The target is a YafQ family toxin from a type II toxin-antitoxin system in Weissella.

Target sequence (possibly a single domain): MYEIKFSKRFLKDIDNLQFDFNLSQQEIRMAKNEIFDAVDMLAENGTLPAEYFDHELKERPWVGFNEFHVFSDLLVVYFRIDAKQRIRMVRIRNHSNLRQGEE

Starting antibody Fv, with heavy (H:) and light (L:) chains each numbered sequentially and target residues left unprefixed: VH: EVQLVQSGAEVKKPGDSLKISCKGSGYTFIAYSIGWVRQKPGKGLEWMGIIDARTGEIRYSPSSLGQVSISVDKSISTAYLQWSSLKASDTAMYYCARSQFFYDGGRLRLQIVYWGQGTLVTVSS VL: QSVLTQPPSVSAAPGQKVTISCSGSNSNIGSNDVSWYQQLPETAPKLLIYENSKRQSGIPDRFSGSKSGTSATLGITGLQTGDEADYYCGTVDSSLEAYVFGTGTKVTVL

Structure prediction before any mutation:
Amino acid sequence: MYEIKFSKRFLKDIDNLQFDFNLSQQEIRMAKNEIFDAVDMLAENGTLPAEYFDHELKERPWVGFNEFHVFSDLLVVYFRIDAKQRIRMVRIRNHSNLRQGEE
Amino acid sequence: EVQLVQSGAEVKKPGDSLKISCKGSGYTFIAYSIGWVRQKPGKGLEWMGIIDARTGEIRYSPSSLGQVSISVDKSISTAYLQWSSLKASDTAMYYCARSQFFYDGGRLRLQIVYWGQGTLVTVSS
Amino acid sequence: QSVLTQPPSVSAAPGQKVTISCSGSNSNIGSNDVSWYQQLPETAPKLLIYENSKRQSGIPDRFSGSKSGTSATLGITGLQTGDEADYYCGTVDSSLEAYVFGTGTKVTVL
């Protein structure tokens, strides 16, 4: 079982989903449900089902972080410390802005 | 608890139109894609295409492009595979599958995970 | 011609190990993650292995996958009569920009 920590930026990204992804109110609710279902699976299992494409990022600024996908273009960035069984939820981005503004 | 329930078997003649369905339940339908795979009698699996349930974006295999239509009605969590004019060579089992696809640095990424029970389509003269 | 080639059949006695190869090219297996599917008689396929070697939830650890170069391998240890099925590899082919399946391998338990 992993301990999950949420950064302030992650929580703000949750609040801003409608602006970053042009989602209806129903779609925002569905996106949040899917994101937190994935977080629950990470907490319980430390892993995600195949459709999330969970993988380690190899380019700056996210070297050593992981990301998974919701809605194909909604990228959830997180960091894992397996030795402490801790996961920190960091950002929600799309492909065009993934690397912007994080230096 | 993810389920994909497909419409029943079809017996058709060459030239007939047909639309078969795949209803998803037990998950957030618009968060995923629905892929279609055919299997002709005694043959292997052949990927036909995929549709993003939220955006309607479609990717067809080269052999399916222009031959079938893939669509979705997200209000009823249902994907469709449709022919305007069936051929005898369209006789096959057709599976829908919960999938996901996207482009990462211009490279297609695609995963197929949960499969429907299949719809047998028989086209005979 | 098929993009991903598998042996048509393999067989072994109960308790034995079988391996199934999947041969491709740089545009598919060489560049992309490989999945493996089991199709039991008269049933829909089921995902066994994804991302080359990860087991899908509920799949026993006697199923394993690996990839080297342009080839992938599915291993089944402790073979059981319930493993008699057709097995397919699958991956993206980047040059086709499409998903492709292997030719399929029938596993027979002797």
């Amino acid at each position: 079982m992993y301990e999950i920590k949420f950064s302030k930026r992650f929580l703000k990204d949750i609040d801003n989903l409608q602006f970053d992804f042009n989602l209806s109110q129903q779609e925002i609710r569905m996106a949040k449900n899917e994101i937190f279902d994935a977080v629950d699976m990470l907490a319980e299992n430390g892993t995600l089902p195949a459709e999330y494409f969970d993988h380690e990022l190899k380019e700056r600024p996210w070297v050593g972080f992981n990301e998974f996908h919701v809605f194909s273009d909604l990228l959830v960035v997180y960091f894992r410390i397996d030795a402490k069984q801790r996961i920190r939820m960091v950002r929600i981005r799309n492909h065009s802005n993934l690397r912007q503004g994080e230096e | 608890e993810v389920q994909l329930v497909q419409s029943g078997a079809e017996v058709k003649k060459p030239g007939d139109s047909l639309k078969i369905s795949c209803k998803g339940s037990g998950y957030t339908f618009i968060a995923y894609s629905i892929g279609w795979v055919r299997q002709k009698p005694g043959k292997g699996l052949e990927w036909m295409g995929i549709i993003d349930a939220r955006t309607g974006e479609i990717r067809y295999s080269p052999s399916s492009l222009g031959q079938v239509s893939i669509s979705v009605d997200k209000s009823i969590s249902t994907a469709y595979l449709q022919w305007s004019s069936l051929k005898a060579s369209d006789t096959a089992m057709y599976y829908c599958a919960r999938s996901q696809f996207f482009y990462d640095g211009g490279r297609l990424r695609l995963q197929i995970v949960y499969w429907g029970q299949g719809t047998l389509v028989t086209v005979s003269s | 011609q098929s993009v991903l080639t598998q042996p048509p059949s393999v067989s072994a006695a109960p308790g034995q190990k079988v391996t199934i190869s999947c041969s491709g090219s740089n545009s598919n297996i060489g560049s992309n993650d490989v999945s493996w599917y089991q199709q039991l008689p008269e049933t829909a396929p089921k995902l066994l292995i994804y991302e080359n070697s990860k087991r899908q939830s509920g799949i026993p650890d006697r199923f394993s996958g690996s990839k080297s170069g342009t080839s992938a391998t599915l291993g089944i240890t402790g073979l059981q009569t319930g493993d008699e099925a057709d097995y397919y590899c699958g991956t993206v082919d980047s040059s086709l920009e499409a998903y492709v399946f292997g030719t399929g391998t029938k596993v027979t338990v002797l």

Every structure and outcome here is a computed prediction, not a measurement.

## Mutant 1

Q: How does F to H at position H:102 affect predicted binding?

A: Favourably; it goes up. In CDR-H3, H:F102 lies against target F53, H69, S72 and H95. Histidine gives up H95, keeps the rest and adds a hydrogen bond to H69, so a smaller, polar ring may suit this partly polar patch. This mutant becomes the parent.

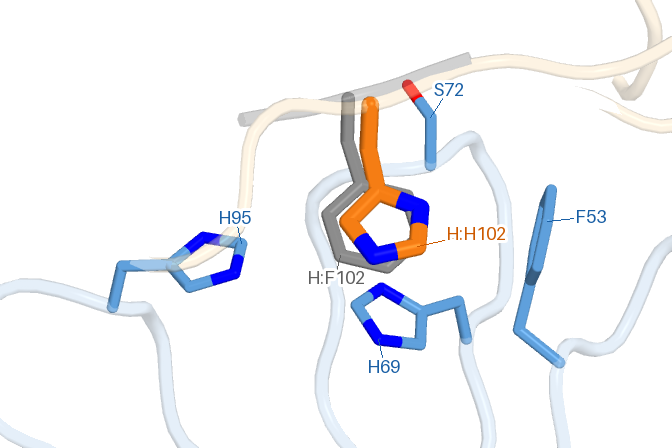
F to H at position H:102 beside F53, H69, S72 and H95, with the old side chain gray, the new one orange and target residues blue. Each close-up shows one of several predicted models, with close polar atoms joined by dashes; only those that persist from model to model count as bonds in the text.

## Mutant 2

Q: With R to Y at position H:54, does predicted binding drop?

A: Yes, sharply. H:R54 in CDR-H2 rests on L23, E27 and F71 and forms a salt bridge with D73. Tyrosine cannot supply that charge, which may be why no reliable binding pose emerges. The parent stays.

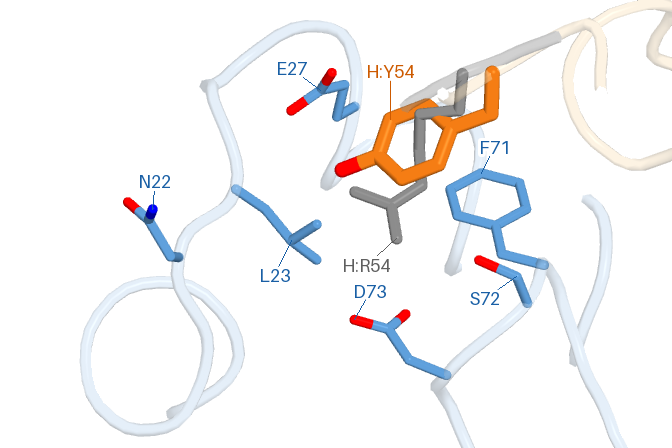
R to Y at position H:54, with L23, E27, F71 and D73.

## Mutant 3

Q: Is A to S at position H:31 predicted to bind worse than the parent?

A: Yes, worse. H:A31 in CDR-H1 packs against E34 and F71, whereas serine only grazes F71. A hydroxyl is probably a poor match for that greasy ring, and we keep alanine.

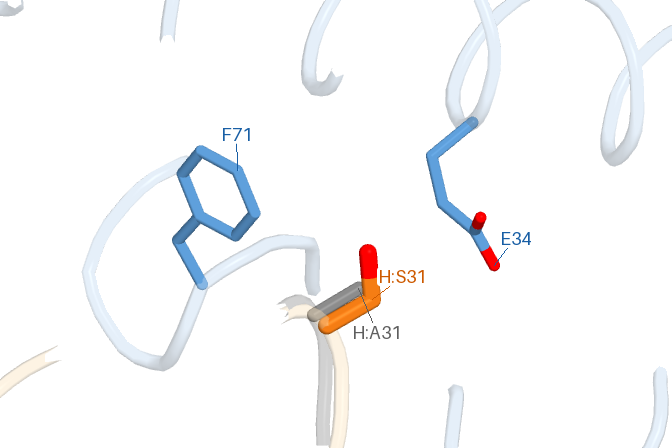
A to S at position H:31, with E34 and F71.

## Mutant 4

Q: Would R to M at position H:109 be preferred over the parent?

A: No, the parent is predicted to bind better. Methionine keeps this CDR-H3 residue's contact with F53 and also reaches H55. Elsewhere, though, H:R54 and framework H:K74 lose E27, and H:H102 loses S72. Arginine may help seat the whole binder.

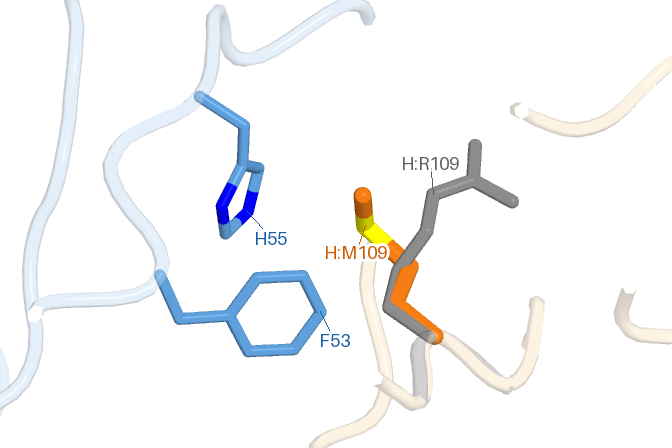
R to M at position H:109, with F53 and H55, the old binder overlaid on the new pose.

## Mutant 5

Q: Should R to S at position H:109 bind worse than the parent?

A: Yes, far worse in the prediction, which finds no convincing pose. Serine is probably too short to cover F53 as arginine and methionine do. H:R109 stays.

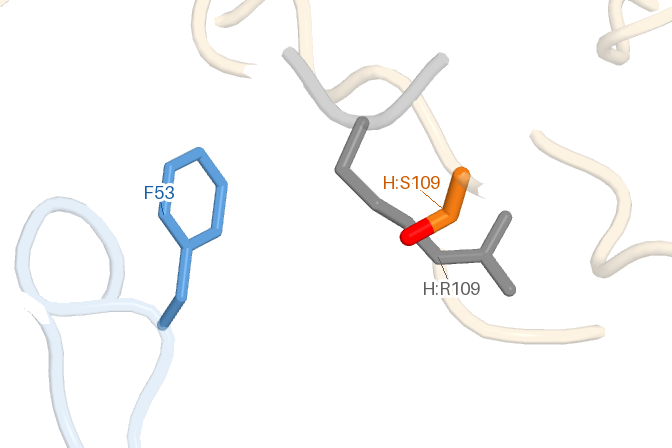
R to S at position H:109, with F53.

## Mutant 6

Q: What is the verdict on V to Y at position H:113?

A: Very unfavourable; predicted binding falls steeply. H:V113 in CDR-H3 sits against E51, and with tyrosine the complex has no dependable pose. The extra bulk may disturb this parent's fit, so valine remains.

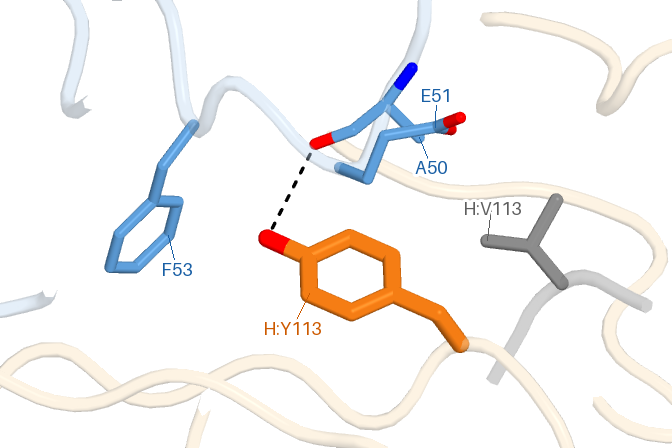
V to Y at position H:113, with A50, E51 and F53.

## Mutant 7

Q: Does T to R at position H:28 lower predicted binding?

A: No, it climbs. H:T28 in CDR-H1 touches M30 and hydrogen-bonds to E34. Arginine lies along M30, N33 and E34 and forms salt bridges with E34 and D37. Matching this acidic helix face seems to outweigh the contacts lost by H:I30 (E27, F71) and H:R54 (L23). This is the new parent.

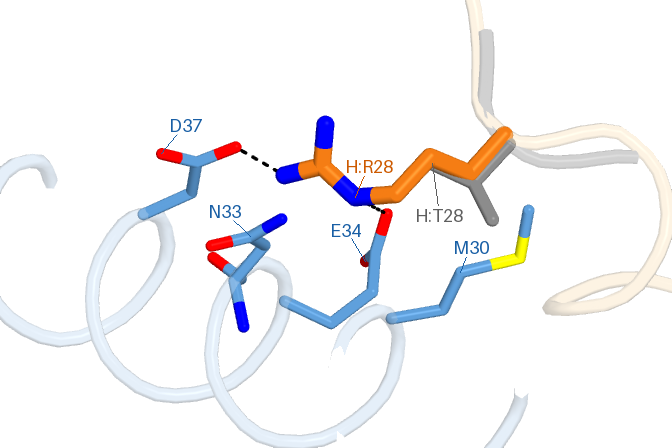
T to R at position H:28, with M30, N33, E34 and D37.

## Mutant 8

Q: Is R to Y at position H:98, plus H to Y at position H:102, worse than the parent?

A: Yes, it is predicted to be much worse. CDR-H3's H:R98 has a salt bridge with E51, while tyrosine makes no lasting target contact. H:Y102 trades S72 for H95 and loses the H69 hydrogen bond. H:Y114 picks up E51, but H:Y32 lets go of E34. The missing salt bridge is a plausible cause, though neither substitution is tested alone. Both are dropped.

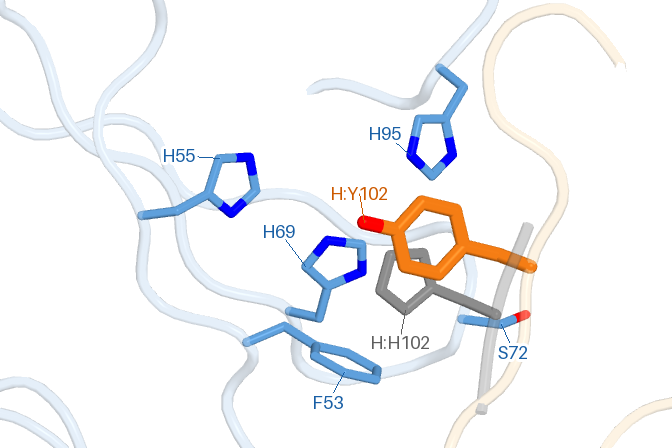
H to Y at position H:102, with F53, H69, S72 and H95.

## Mutant 9

Q: Would H to L at position H:102, plus Y to I at position H:114, beat the parent?

A: No; neither is predicted to bind better. Leucine packs against F53, H69 and S72 without histidine's hydrogen bond, suggesting that bond is dispensable. H:Y114 only brushes E51, so little is lost when isoleucine makes no stable contact. The parent stays.

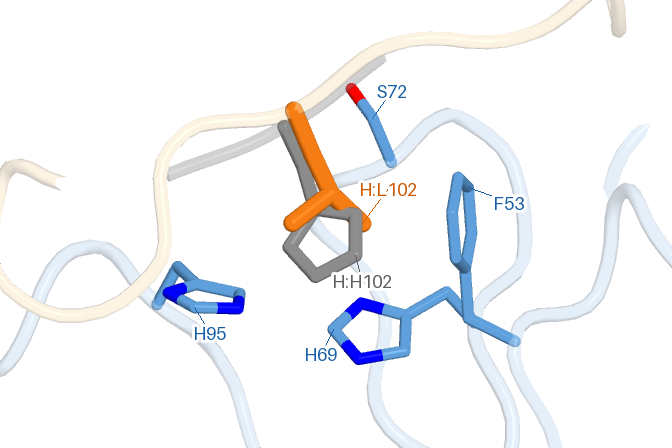
H to L at position H:102, with F53, H69, S72 and H95.

## Mutant 10

Q: Should A to I at position H:31, plus Y to F at position H:32, bind worse than the parent?

A: No, the pair is predicted to bind better. Isoleucine keeps E34 and F71 and extends to V70. Phenylalanine gives up E34, hydrogen bond included, but keeps E51 and gains Y52. H:I30 and H:K74 regain E27 and H:R54 regains L23, while hydrogen bonds vanish from H:H102 to H69 and from L:Y50 to the L48 backbone. Added hydrophobic packing probably pays for these losses, though the credit cannot be divided. Both substitutions enter the parent.

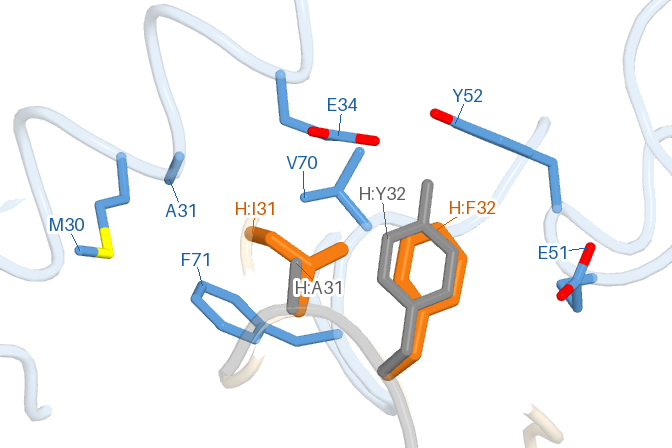
A to I at position H:31 and Y to F at position H:32, with E34, E51, Y52, V70 and F71.

## Mutant 11

Q: How would you rate R to K at position H:28?

A: Unfavourable; predicted binding goes down. Lysine keeps the salt bridges with E34 and D37 and still touches M30 and N33, so the contacts do not explain the decline. We keep arginine.

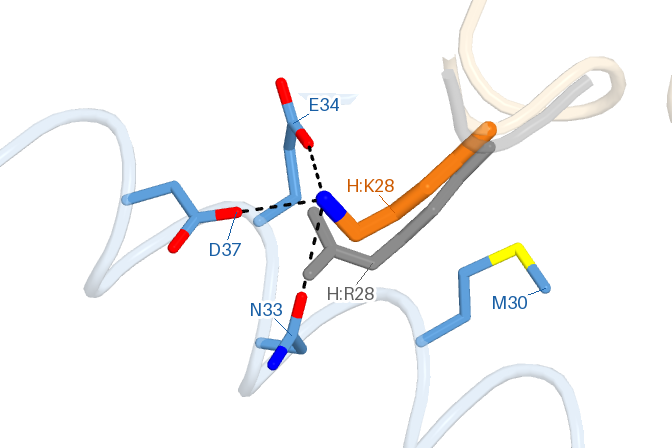
R to K at position H:28, with M30, N33, E34 and D37.

## Mutant 12

Q: With F to P at position H:32, does predicted binding drop?

A: Yes, heavily. The ring against E51 and Y52 is gone, and proline merely skims S72. The binder shifts, pulling H:R28 off M30 and N33 and bringing H:D52 near the like-charged D73. Proline may also distort CDR-H1. The parent stays.

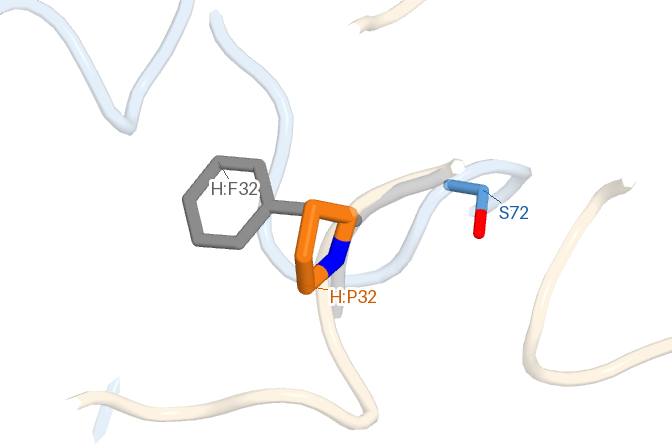
F to P at position H:32, with S72, the old binder overlaid on the new pose.

## Mutant 13

Q: Is S to K at position H:99 worse than the parent?

A: Yes, far worse in the prediction, with no trustworthy pose. H:S99 in CDR-H3 hardly touches E51. Although lysine would complement that acid, there may be no room for it here, so serine stays.

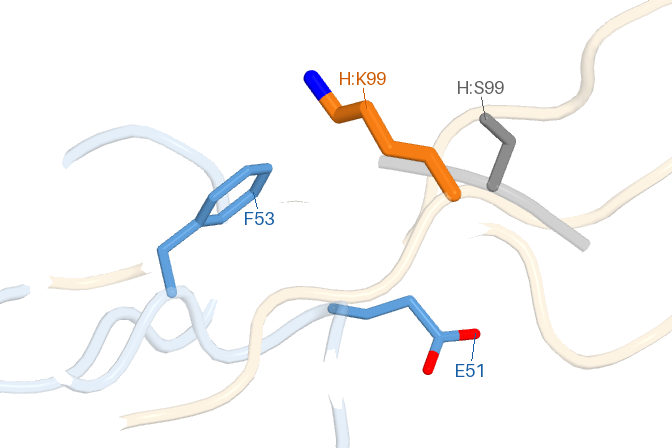
S to K at position H:99, with E51 and F53, overlaid on the parent's pose.

## Mutant 14

Q: Would R to S at position H:54, plus S to N at position H:99, be preferred?

A: No, the parent is predicted to bind far better, and the mutant finds no settled pose. Serine lacks the reach for L23, E27 and F71 and the charge for D73, while asparagine enlarges H:99. Both positions have already proved sensitive, so either could be responsible. Neither substitution is kept.

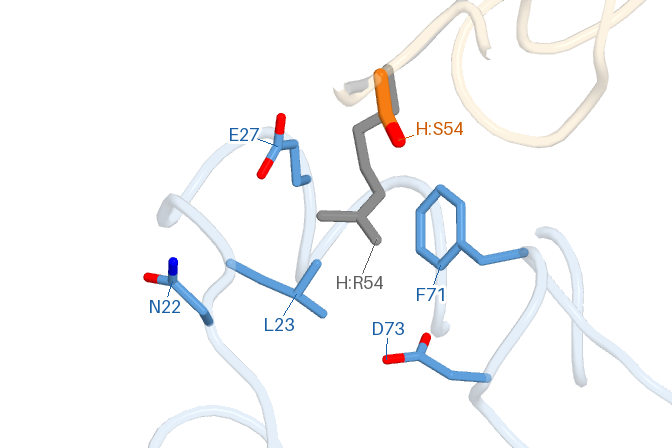
R to S at position H:54, with L23, E27, F71 and D73, overlaid on the parent's pose.

## Mutant 15

Q: Should Y to F at position H:103, plus D to E at position H:104, weaken binding?

A: No, it is predicted to stay about the same. Both original CDR-H3 residues only graze H95, as does phenylalanine. Glutamate approaches the like-charged E67, and H:R54 loses its D73 salt bridge, with little net effect. These positions appear peripheral, and the parent stays.

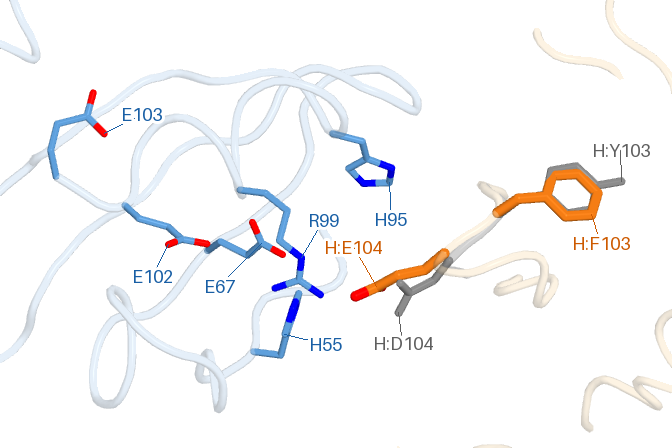
Y to F at position H:103 and D to E at position H:104, with E67 and H95.

## Mutant 16

Q: What is the verdict on F to H at position H:32, plus V to Y at position H:113?

A: Unfavourable; predicted binding goes down. Histidine keeps E51 but loses Y52. H:Y113 does pack against E51 this time, yet H:Q100 loses E51 and H:Q111 loses A50, which hints at crowding. H:R54 switches its salt bridge from D73 to E27. Either substitution could contribute, and both are dropped.

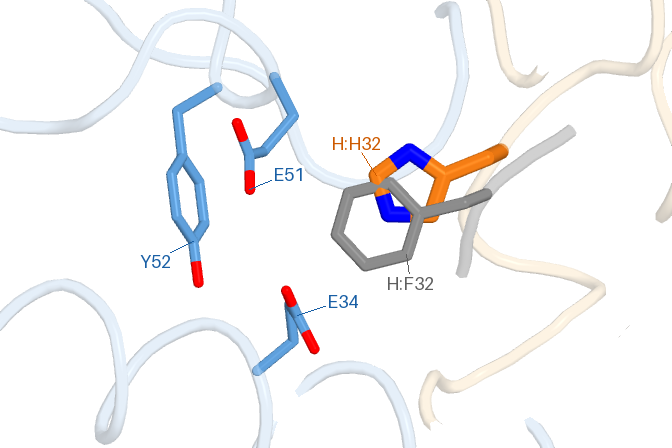
F to H at position H:32, with E34, E51 and Y52.

## Mutant 17

Q: With R to S at position H:28, plus Q to R at position H:100, does predicted binding drop?

A: Yes, greatly. Serine forfeits the salt bridges with E34 and D37 and scarcely reaches M30, and H:I31 loses V70. In CDR-H3, H:R100 keeps glutamine's contacts with E51 and F53 and adds a hydrogen bond to the H69 backbone. Losing H:R28 is the likelier cause, though it is not isolated here. The parent stays.

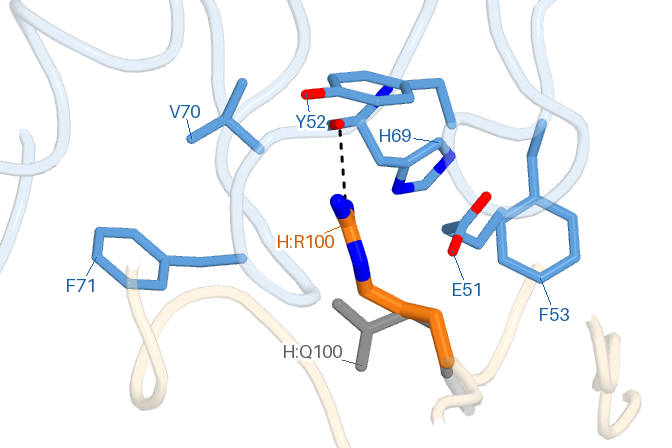
Q to R at position H:100, with E51, F53 and H69.

## What this target wants

The best design is mutant 10, carrying H:R28, H:I31, H:F32 and H:H102. It is predicted to bind far better than the start, with a confidently modelled interface.

Final sequence: VH: EVQLVQSGAEVKKPGDSLKISCKGSGYRFIIFSIGWVRQKPGKGLEWMGIIDARTGEIRYSPSSLGQVSISVDKSISTAYLQWSSLKASDTAMYYCARSQFHYDGGRLRLQIVYWGQGTLVTVSS VL: QSVLTQPPSVSAAPGQKVTISCSGSNSNIGSNDVSWYQQLPETAPKLLIYENSKRQSGIPDRFSGSKSGTSATLGITGLQTGDEADYYCGTVDSSLEAYVFGTGTKVTVL

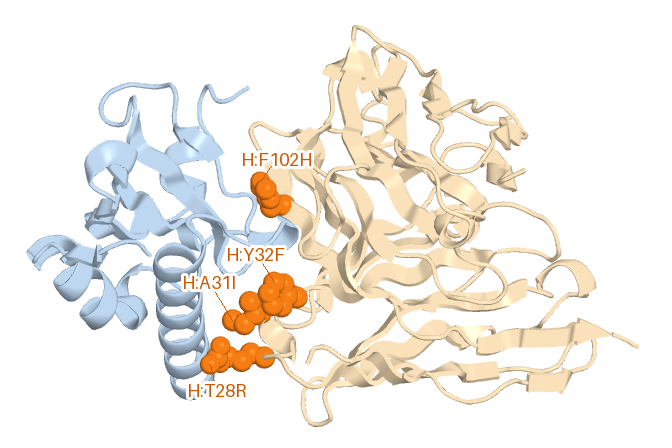
The final complex, with the target pale blue, the binder pale orange and side chains that differ from the start as orange spheres.

The predictions favor positive charges placed against the target's acids: H:R28 at E34 and D37, H:R54 by D73, H:K74 at E27 and H:R98 at E51. At H:28, arginine is preferred to lysine.

Between those charges, they favor hydrophobic packing, with H:I30 and H:I31 around F71 and H:F32 against E51 and Y52. Around F53, they favor arginine at H:109 and a medium-sized residue at H:102, either histidine or perhaps leucine. H:103, H:104 and H:114 look more tolerant.

They argue against replacing the interface arginines, against serine at H:31 or proline at H:32, and against enlarging H:S99 or H:V113, even with a charge that complements the target.